Substitutions in a minibinder against a RinA family phage transcriptional regulator

Target sequence: MKITRDMLNNYRRLKREIPILEAELVEMKKGDNGFNNSTIFDYRDGYPRPQSVVGFDWPLYEHRKKVLNSKKERVKAVERWINSIEDGQTRCVFRMFYVEGMNWVKIASEVGYSKSPDYPRLMLRDKYLKERNIL

Starting binder, 66 residues: SELEREADEALKTISDAQKTSDDPEIFSIMKNYLQGYKNQYKQGKISAEQLREAISFFLGLSKRLN

A model of the two together, with the target as the first chain:
């Protein structure tokens, strides 16, 4: 999977969405939320007709599971890509910004550029992304 | 509608829990999801029972995370 700027920028949001979606799947599997008398609308007459159905809603579950797995794969791809950065300082800057969510002033202080606060953003993050054609 | 009012009250409860959270971003995500379910209910795309289940789920989740 090729890394994009959108994947990097969405990493922290996806990390938070995953446990919500996992909890949703767990709730579907419980007896009072996972098996219900679903209303299945029969459209033979051109309008809904409710029917009581005993059983698990497998199409909805499989859809939600597919969405969850897709989000997990994007998170894993970002983590692997950041871990593959060979320059230790550049790798730390990417972790501080995209994984930990640090602002650039704090990042600059942590990597020893307090007097050059734009350096890690421009010369370590932006330059690295440009050199790899990450759009 | 009474159910839409319940959804709005749940959104407020989640917002209140967010104020004391170590990670307010997860609460923002939960509110966005619940708002989405409310909108689908208003559009007739989900049932009242489905919206009620979503309300109960997000209230429970916000309590566990607070």
């Amino acid at each position: 999977m090729k890394i994009t700027r959108d994947m990097l920028n969405n990493y922290r949001r996806l990390k938070r969405e995953i446990p919500i979606l996992e909890a949703e799947l767990v709730e579907m599997k419980k007896g009072d939320n996972g098996f219900n008398n679903s209303t299945i609308f029969d459209y033979r007459d051109g309008y809904p007709r409710p029917q009581s159905v005993v059983g698990f809603d497998w199409p909805l579950y499989e859809h939600r599971k597919k969405v969850l797995n897709s989000k997990k794969e994007r998170v894993k791809a970002v983590e692997r890509w950041i871990n593959s950065i060979e320059d230790g300082q550049t790798r730390c800057v990417f972790r501080m910004f995209y994984v930990e969510g640090m602002n650039w002033v704090k990042i600059a202080s942590e990597v020893g550029y307090s007097k050059s606060p734009d350096y890690p953003r421009l010369m370590l993050r932006d330059k690295y992304l440009k050199e790899r054609n990450i759009l | 509608s009474e159910l839409e009012r319940e959804a709005d009250e749940a959104l407020k409860t989640i917002s209140d829990a967010q104020k004391t959270s170590d990670d307010p971003e997860i609460f923002s995500i939960m509110k966005n999801y619940l708002q989405g379910y409310k909108n689908q209910y208003k559009q007739g795309k989900i049932s009242a029972e489905q919206l009620r289940e979503a309300i109960s789920f997000f209230l429970g989740l916000s309590k566990r995370l607070n």

The site on this RinA family regulator is a helical surface, with hydrophobic Ile20, Leu21, Met28 and Leu60 set among charged Arg16, Glu17, Glu24, Glu27 and Arg64. The binder approaches it with its second and third helices and an adjoining loop. All structures and binding outcomes here come from computation, not experiment. Each step alters the baseline, the best binder so far.

1. If D23T and I29A were adopted, would they be worth keeping? No, predicted binding declines sharply. The binder's loop residue Asp23 forms a salt bridge with the target's Arg16, while Ile29 in helix 2 rests against the target's Arg16, Glu17 and Ile20. Threonine has no charge and alanine has little reach, so either loss could matter. The variant cannot be placed reliably on the target, and the starting design remains the baseline.

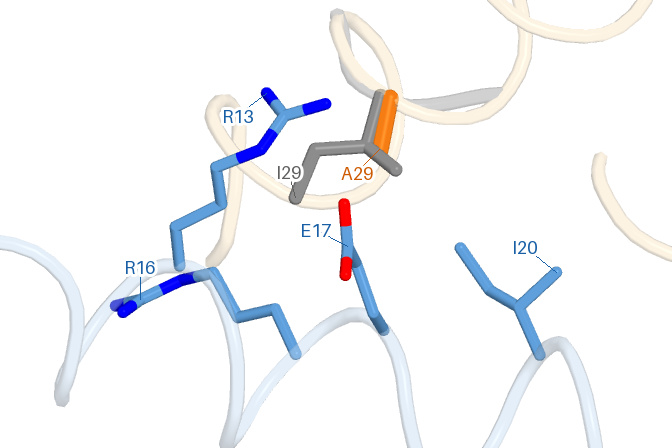
I29A overlaid on the earlier pose near target Arg13, Arg16, Glu17 and Ile20, with the old side chain gray, the new one orange and target residues blue. Only one of the repeated predictions is pictured each time, with dashes for its possible hydrogen bonds; the text follows the consensus of the predictions, so the two can differ.

2. Do D23N and Y37W compromise recognition of the target? Yes, severely in the prediction, which finds no dependable binding position. Asparagine keeps the shape of Asp23 but not its charge. In helix 2, tryptophan is bulkier than Tyr37 and lacks the hydroxyl suited to hydrogen bonding with the target's Glu24 and Arg64. The two effects cannot be separated, and neither substitution is kept.

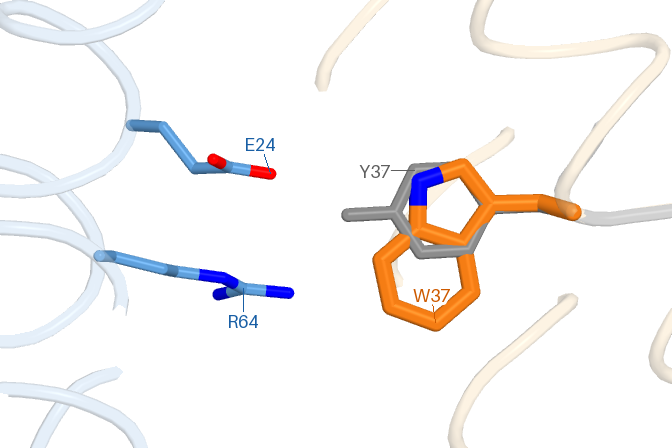
Y37W overlaid on the earlier pose, with target Glu24 and Arg64.

3. What happens to binding if we go with G36Q and E53Q? It is predicted to improve greatly, and both enter the baseline. Neither position touches the target consistently, before or after. Elsewhere, the binder's Gln50 gains the target's Leu60, while Glu25 and Tyr33 lose some contacts, which hardly explains the gain. Replacing glycine may steady helix 2, and removing a negative charge from helix 3 may ease its approach to the target's glutamates.

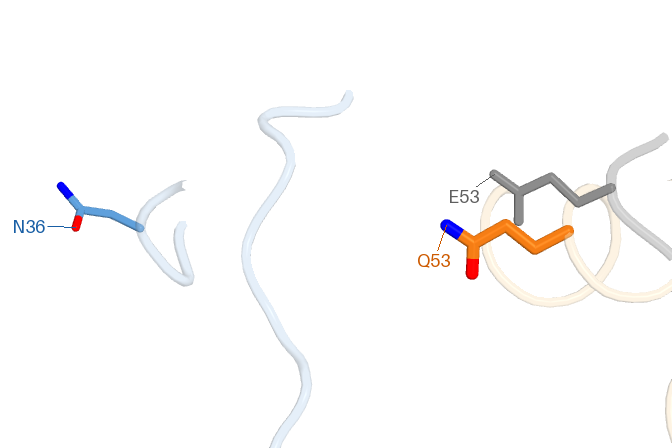
E53Q, with target Asn36.

4. If we swap in Y33H, does the binder hold onto the target any differently? Yes, it is expected to hold on better, and His33 is carried forward. In helix 2, Tyr33 hydrogen bonds to the target's Glu17 and Lys71 and lies against Leu21. Histidine gives up Lys71 but keeps the others and adds a hydrogen bond to the target's Glu24. Its compact ring, with two nitrogens, seems well suited to bridging the glutamates. The binder's Gln40 and Phe58 also reach the target's Arg64 and Glu24, respectively, though Gln50 and Leu61 lose contacts.

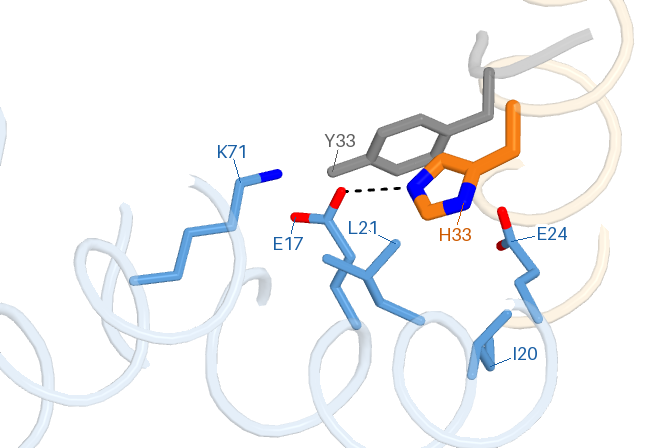
Y33H among target Glu17, Ile20, Leu21, Glu24 and Lys71.

5. How does the variant with N39D and Q40M bind compared with the baseline? It binds more tightly in the model, and both substitutions are kept. Position 39 in helix 2 stays clear of the target. Position 40 trades a hydrogen bond with the target's Arg64 for nonpolar contact with Leu60, a natural partner for methionine. As the binder resettles, its Gln36 takes over the Arg64 bond and Tyr37 meets the target's Met28 and Leu60. This added packing may explain the gain, though neither substitution is tested alone.

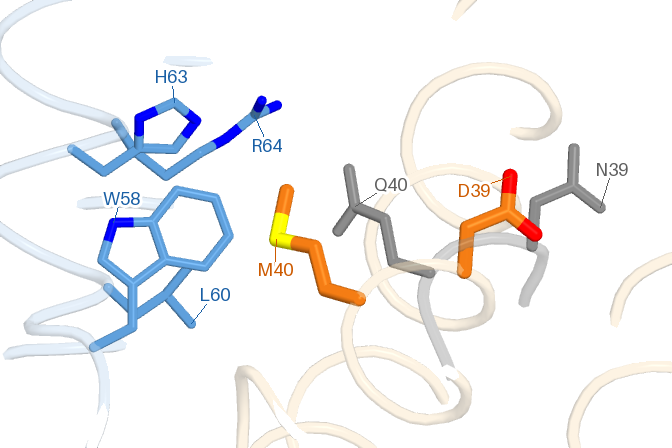
Q40M and N39D, with target Trp58, Leu60, His63 and Arg64.

6. Would I46F and F57L be worth adopting? No, computed binding falls steeply, and the baseline stands. The binder's loop residue Ile46 touches the target's Leu60, a contact the larger phenylalanine fails to make. In helix 3, Phe57 covers the target's Ala23, Glu24 and Glu27, whereas leucine misses Ala23. The binder also moves, breaking the salt bridge from its Glu25 to the target's Arg16. Poorer fit at either position could be responsible.

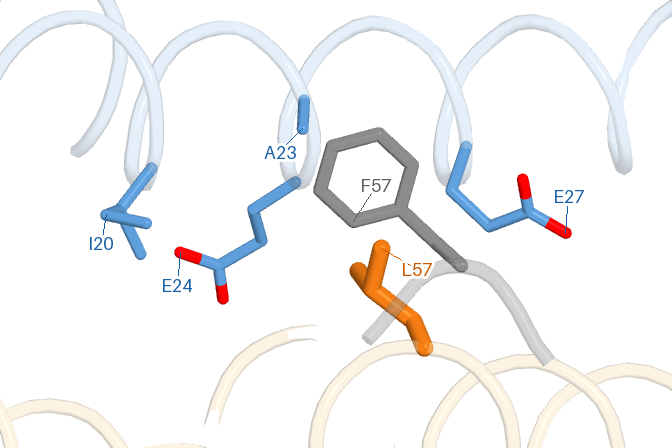
F57L beside target Ile20, Ala23, Glu24 and Glu27.

7. Is recognition compromised by D23F and I29S? Yes, predicted recognition suffers badly, with no credible placement of the binder, so both are discarded. Phenylalanine cannot replace the salt bridge from Asp23 to the target's Arg16. Small, polar serine cannot cover the target's Arg13, Arg16, Glu17 and Ile20 as Ile29 does. As in step 1, the two positions change together, so their shares are unknown.

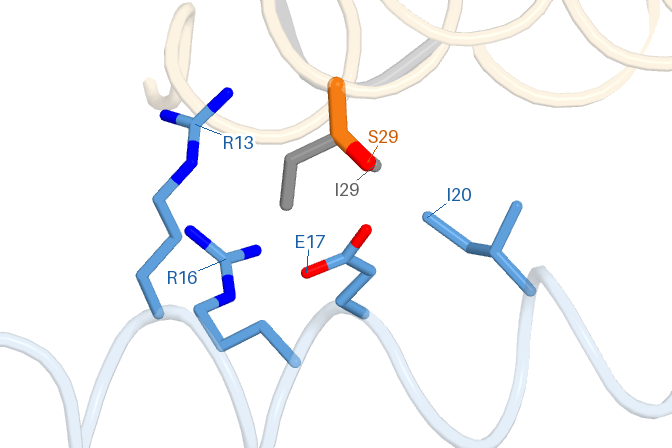
I29S overlaid on the earlier pose, with target Arg13, Arg16, Glu17 and Ile20.

8. What becomes of binding with H33Y and I46Q? It gets much weaker in the model, and neither is retained. Restoring tyrosine forfeits the bond from His33 to the target's Glu24, consistent with step 4. Gln46 leaves the target's Leu60 and hydrogen bonds to Arg64 instead. The binder repositions, its Gln36 losing Arg64 and its Tyr37 losing Met28 and Leu60. The new polar contact apparently does not make up for these losses.

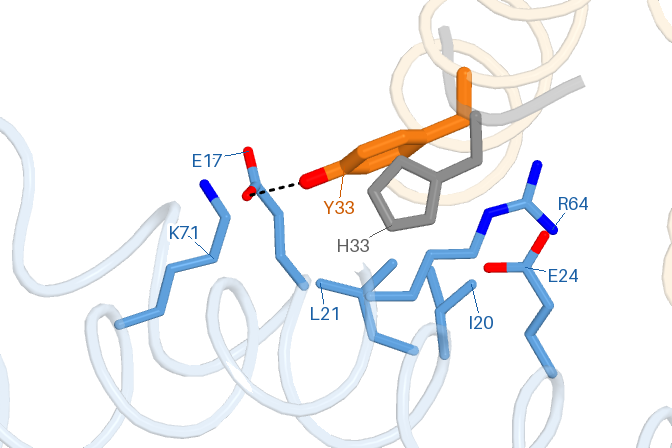
H33Y among target Glu17, Ile20, Leu21, Glu24, Arg64 and Lys71.

9. With Y37N and Q53Y swapped in, does the binder's hold change? Yes, it is predicted to lose much of its hold, so the baseline stays. Tyr37 hydrogen bonds to the target's Glu24 and Arg64 and lies against Met28 and Leu60, but the shorter asparagine keeps only the Arg64 bond. Tyr53 loses the bond Gln53 now makes to the backbone of the target's Glu27. The binder slips, and His33 lets go of Glu24. Losing the ring at position 37 is a plausible, unisolated cause.

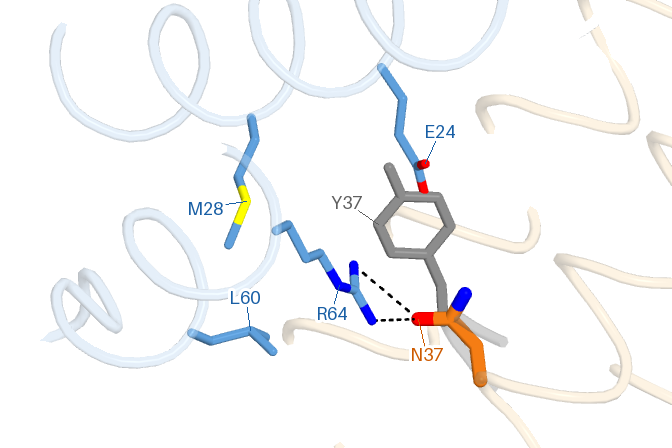
Y37N, with target Glu24, Met28, Leu60 and Arg64.

10. How does the variant with N32A and Q36A compare? Its computed binding is about the same, and the baseline is unchanged. Position 32 in helix 2 only grazes the target's Arg13 with either side chain. Ala36 loses the hydrogen bond to the target's Arg64, while the binder's Ser28 gains one to Arg13. The Gln36 bond therefore looks dispensable or easily offset.

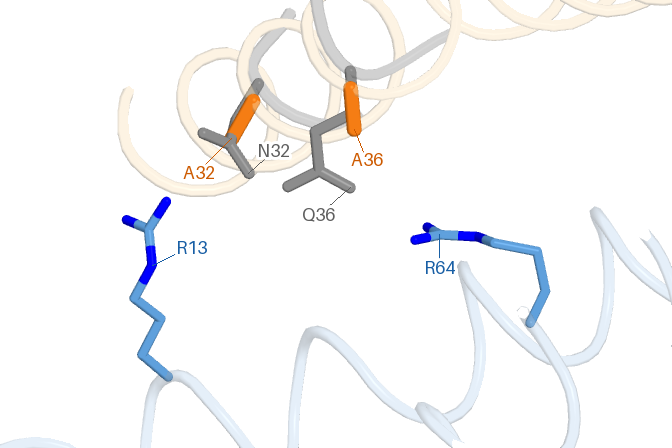
Q36A and N32A, with target Arg13 and Arg64.

11. If F57H were adopted, would it be worth keeping? No, predicted binding drops a long way. The binder takes up another orientation, with His57 against the target's Trp58 instead of Ala23, Glu24 and Glu27. This lone substitution suggests that a ring is not enough. The original site seems to need phenylalanine's broad nonpolar face against the alanine and the glutamates' carbon stems.

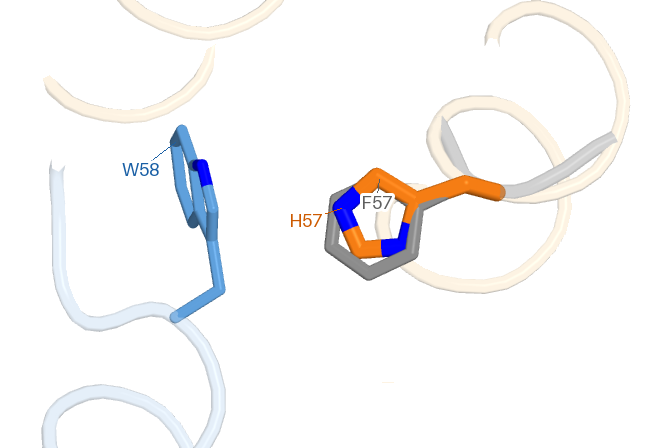
F57H near target Trp58, with the old binder overlaid on the new pose.

12. Do E25Q and K45M compromise recognition? No, modelled recognition is essentially unaffected, and they are not carried forward. In helix 2, Gln25 replaces a salt bridge to the target's Arg16 with a hydrogen bond, and Met45 in the loop brushes the target's Phe56. The binder's Gln53 moves from the target's Glu27 to Gly34 and Phe35. A charge at position 25 appears optional, perhaps because Asp23 still pairs with Arg16.

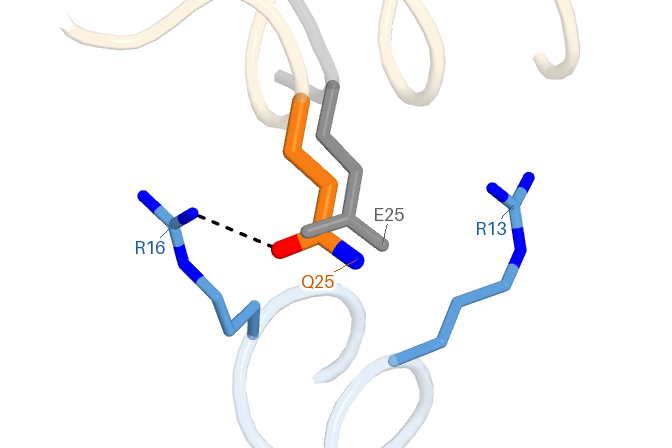
E25Q, with target Arg13 and Arg16.

13. What happens if we go with Q50L? Predicted binding gets weaker, so Gln50 stays in helix 3. Both side chains touch the target's Leu60, and leucine might seem the better partner. However, the binder's Tyr37 loses its packing against the target's Leu60 and Arg64. The branched side chain may disturb how that tyrosine sits.

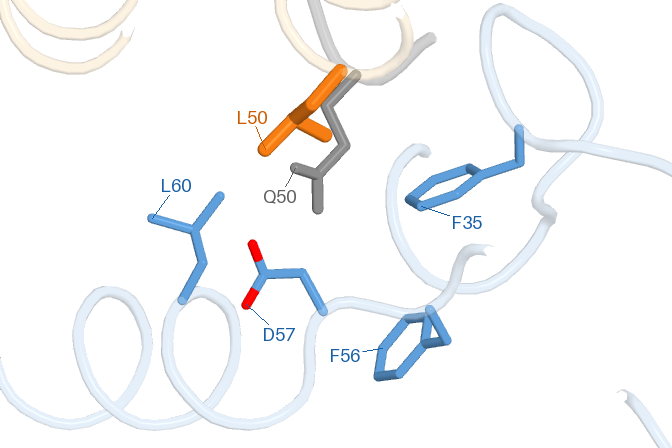
Q50L, with target Phe35, Phe56, Asp57 and Leu60.

14. If we swap in Y37Q and F58E, does the binder hold on differently? Yes, its predicted hold is far poorer, no trustworthy complex emerges, and both are dropped. Glutamine can hydrogen bond but lacks the ring that Tyr37 sets against the target's Met28 and Leu60. In helix 3, Phe58 lies against the target's Glu24, where another glutamate would probably be repelled. Either could account for the result.

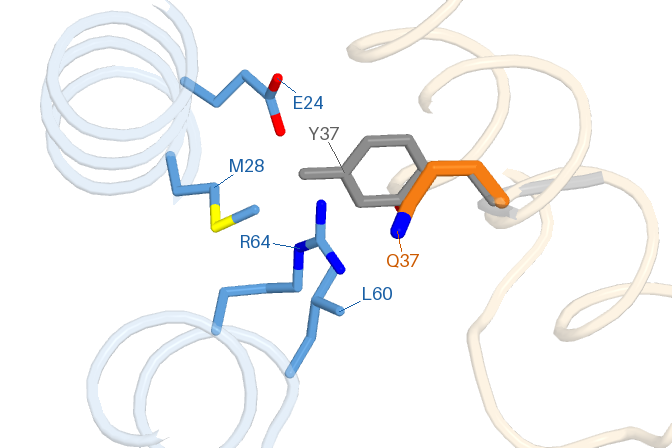
Y37Q overlaid on the earlier pose, with target Glu24, Met28, Leu60 and Arg64.

15. How does the variant with K45H and Q53A bind? Much as the baseline does, according to the model, so it does not replace it. Position 45 has no lasting contact as lysine or histidine. Ala53 gives up the hydrogen bond to the backbone of the target's Glu27 at little apparent cost, suggesting that this bond contributes little.

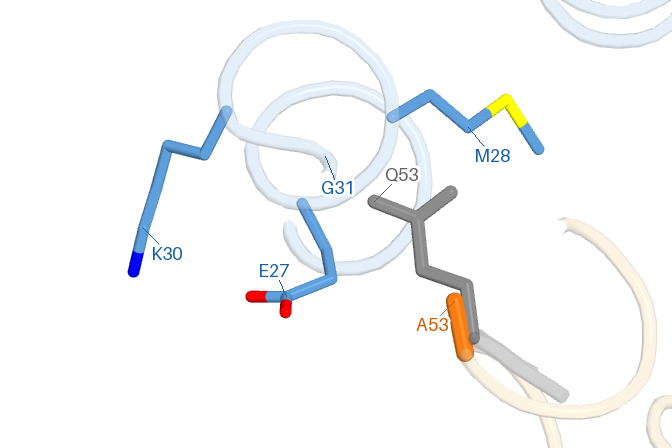
Q53A, with target Glu27, Met28, Lys30 and Gly31.

16. Would E25D and G44F be worth keeping? No, computed binding declines. The shorter Asp25 loses the salt bridge to the target's Arg16 and touches Arg13 instead. Phe44, replacing a loop glycine that made no regular contact, meets the target's Arg44 and Arg49 as the binder moves. Lost reach at position 25 or lost backbone freedom at position 44 may outweigh these new contacts.

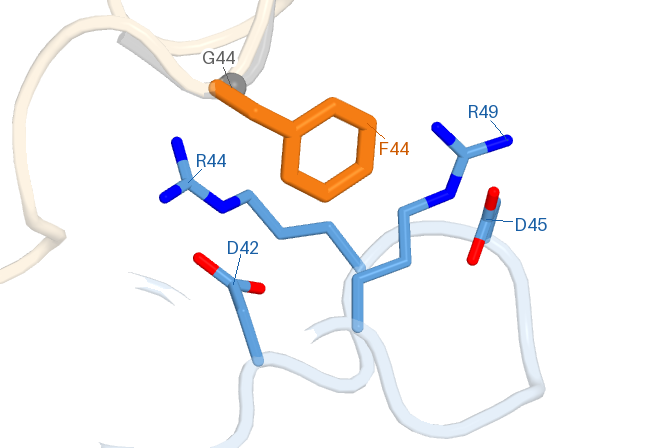
G44F near target Asp42, Arg44, Asp45 and Arg49, with the old binder overlaid on the new pose.

17. Does F57L alone compromise recognition? Yes, predicted recognition is weaker, and Phe57 stays. Leucine still touches the target's Ala23, Glu24 and Glu27, but the binder sits differently. Its Ile26 loses the target's Ile20, and its Glu25 leaves the target's Arg16 and approaches the like-charged Glu17. The flat ring may help align the whole interface. The loss is milder than in step 6, suggesting that I46F added to the damage there.

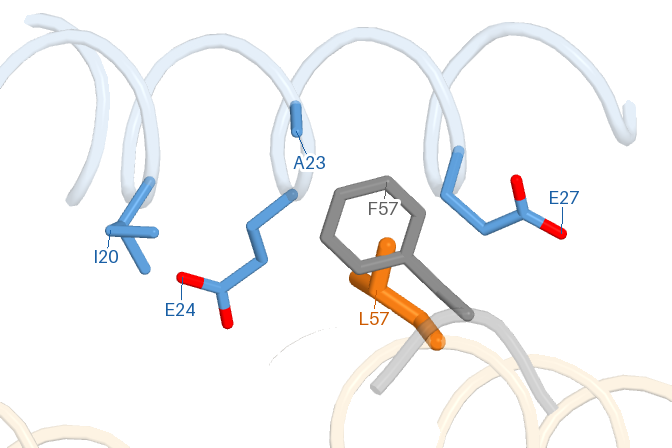
F57L, with target Ile20, Ala23, Glu24 and Glu27.

18. What happens to binding with Q50E and F57Y? It is predicted to weaken greatly, and neither is kept. The binder docks in another way, with Glu50 leaving the target's Leu60 for Phe41, Tyr43 and Pro48, and Tyr57 lying against the target's Pro50 and Trp58. The added charge or the added hydroxyl may suit the original site poorly, but the pair cannot show which.

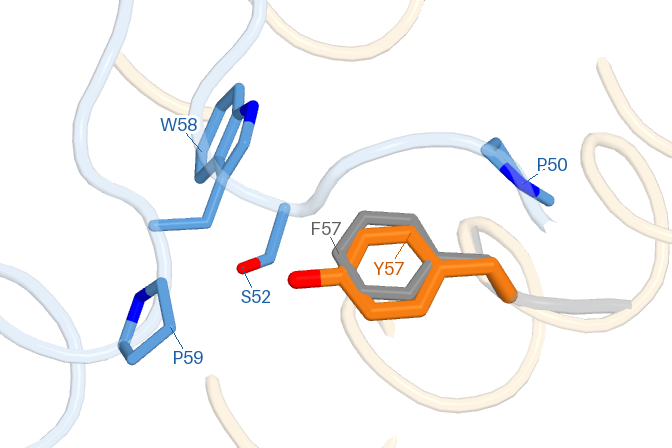
F57Y near target Pro50, Ser52, Trp58 and Pro59, with the old binder overlaid on the new pose.

19. If we swap in Q53M, does the binder hold on any differently? Not really; the predicted hold is about the same, and Gln53 remains. Methionine loses the backbone hydrogen bond to the target's Glu27 and only skims Gly31. As with alanine in step 15, position 53 seems to manage without that bond.

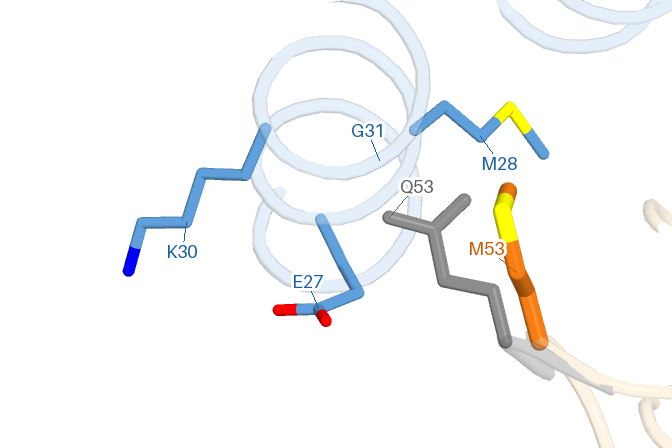
Q53M, with target Glu27, Met28, Lys30 and Gly31.

The best design is the one from step 5, carrying Y33H, G36Q, N39D, Q40M and E53Q. It is predicted to bind far better than the start, with a confidently modelled interface.

Its sequence is: SELEREADEALKTISDAQKTSDDPEIFSIMKNHLQQYKDMYKQGKISAEQLRQAISFFLGLSKRLN

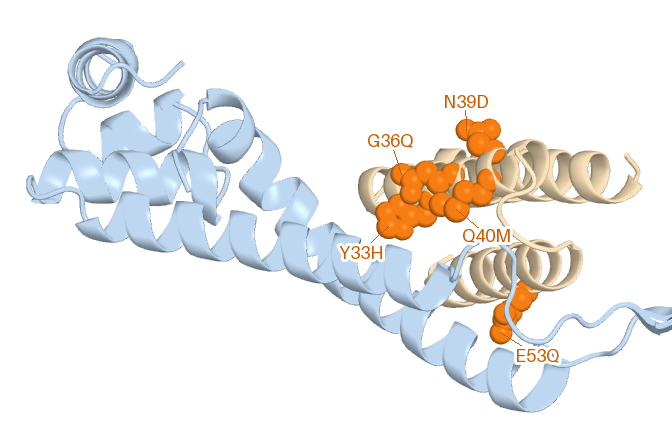
The final complex, with the target pale blue, the binder pale orange and side chains that differ from the start as orange spheres.

Against this target, the predictions favor histidine at binder position 33, bridging the target's Glu17 and Glu24, and phenylalanine at 57, covering Ala23, Glu24 and Glu27. Single substitutions support both, as they support glutamine over leucine at 50. Paired substitutions, less decisively, favor Tyr37 for its ring and its hydrogen bonds to the target's Glu24 and Arg64, with Met40 and Ile46 against the target's Leu60. They also favor keeping Asp23 opposite the target's Arg16, Ile29 over its Ile20 and Phe58 against its Glu24.

There is more predicted latitude at binder position 25 (glutamate or glutamine), 36 (glutamine or alanine), 53 (glutamine, alanine or methionine), 32 and 45. The models argue against shrinking the side chains at 29, 37 or 57 and against making 57 more polar. They also suggest caution with acidic residues on the face of helix 3 that meets the target, and with new peripheral contacts that pull the central ones out of place.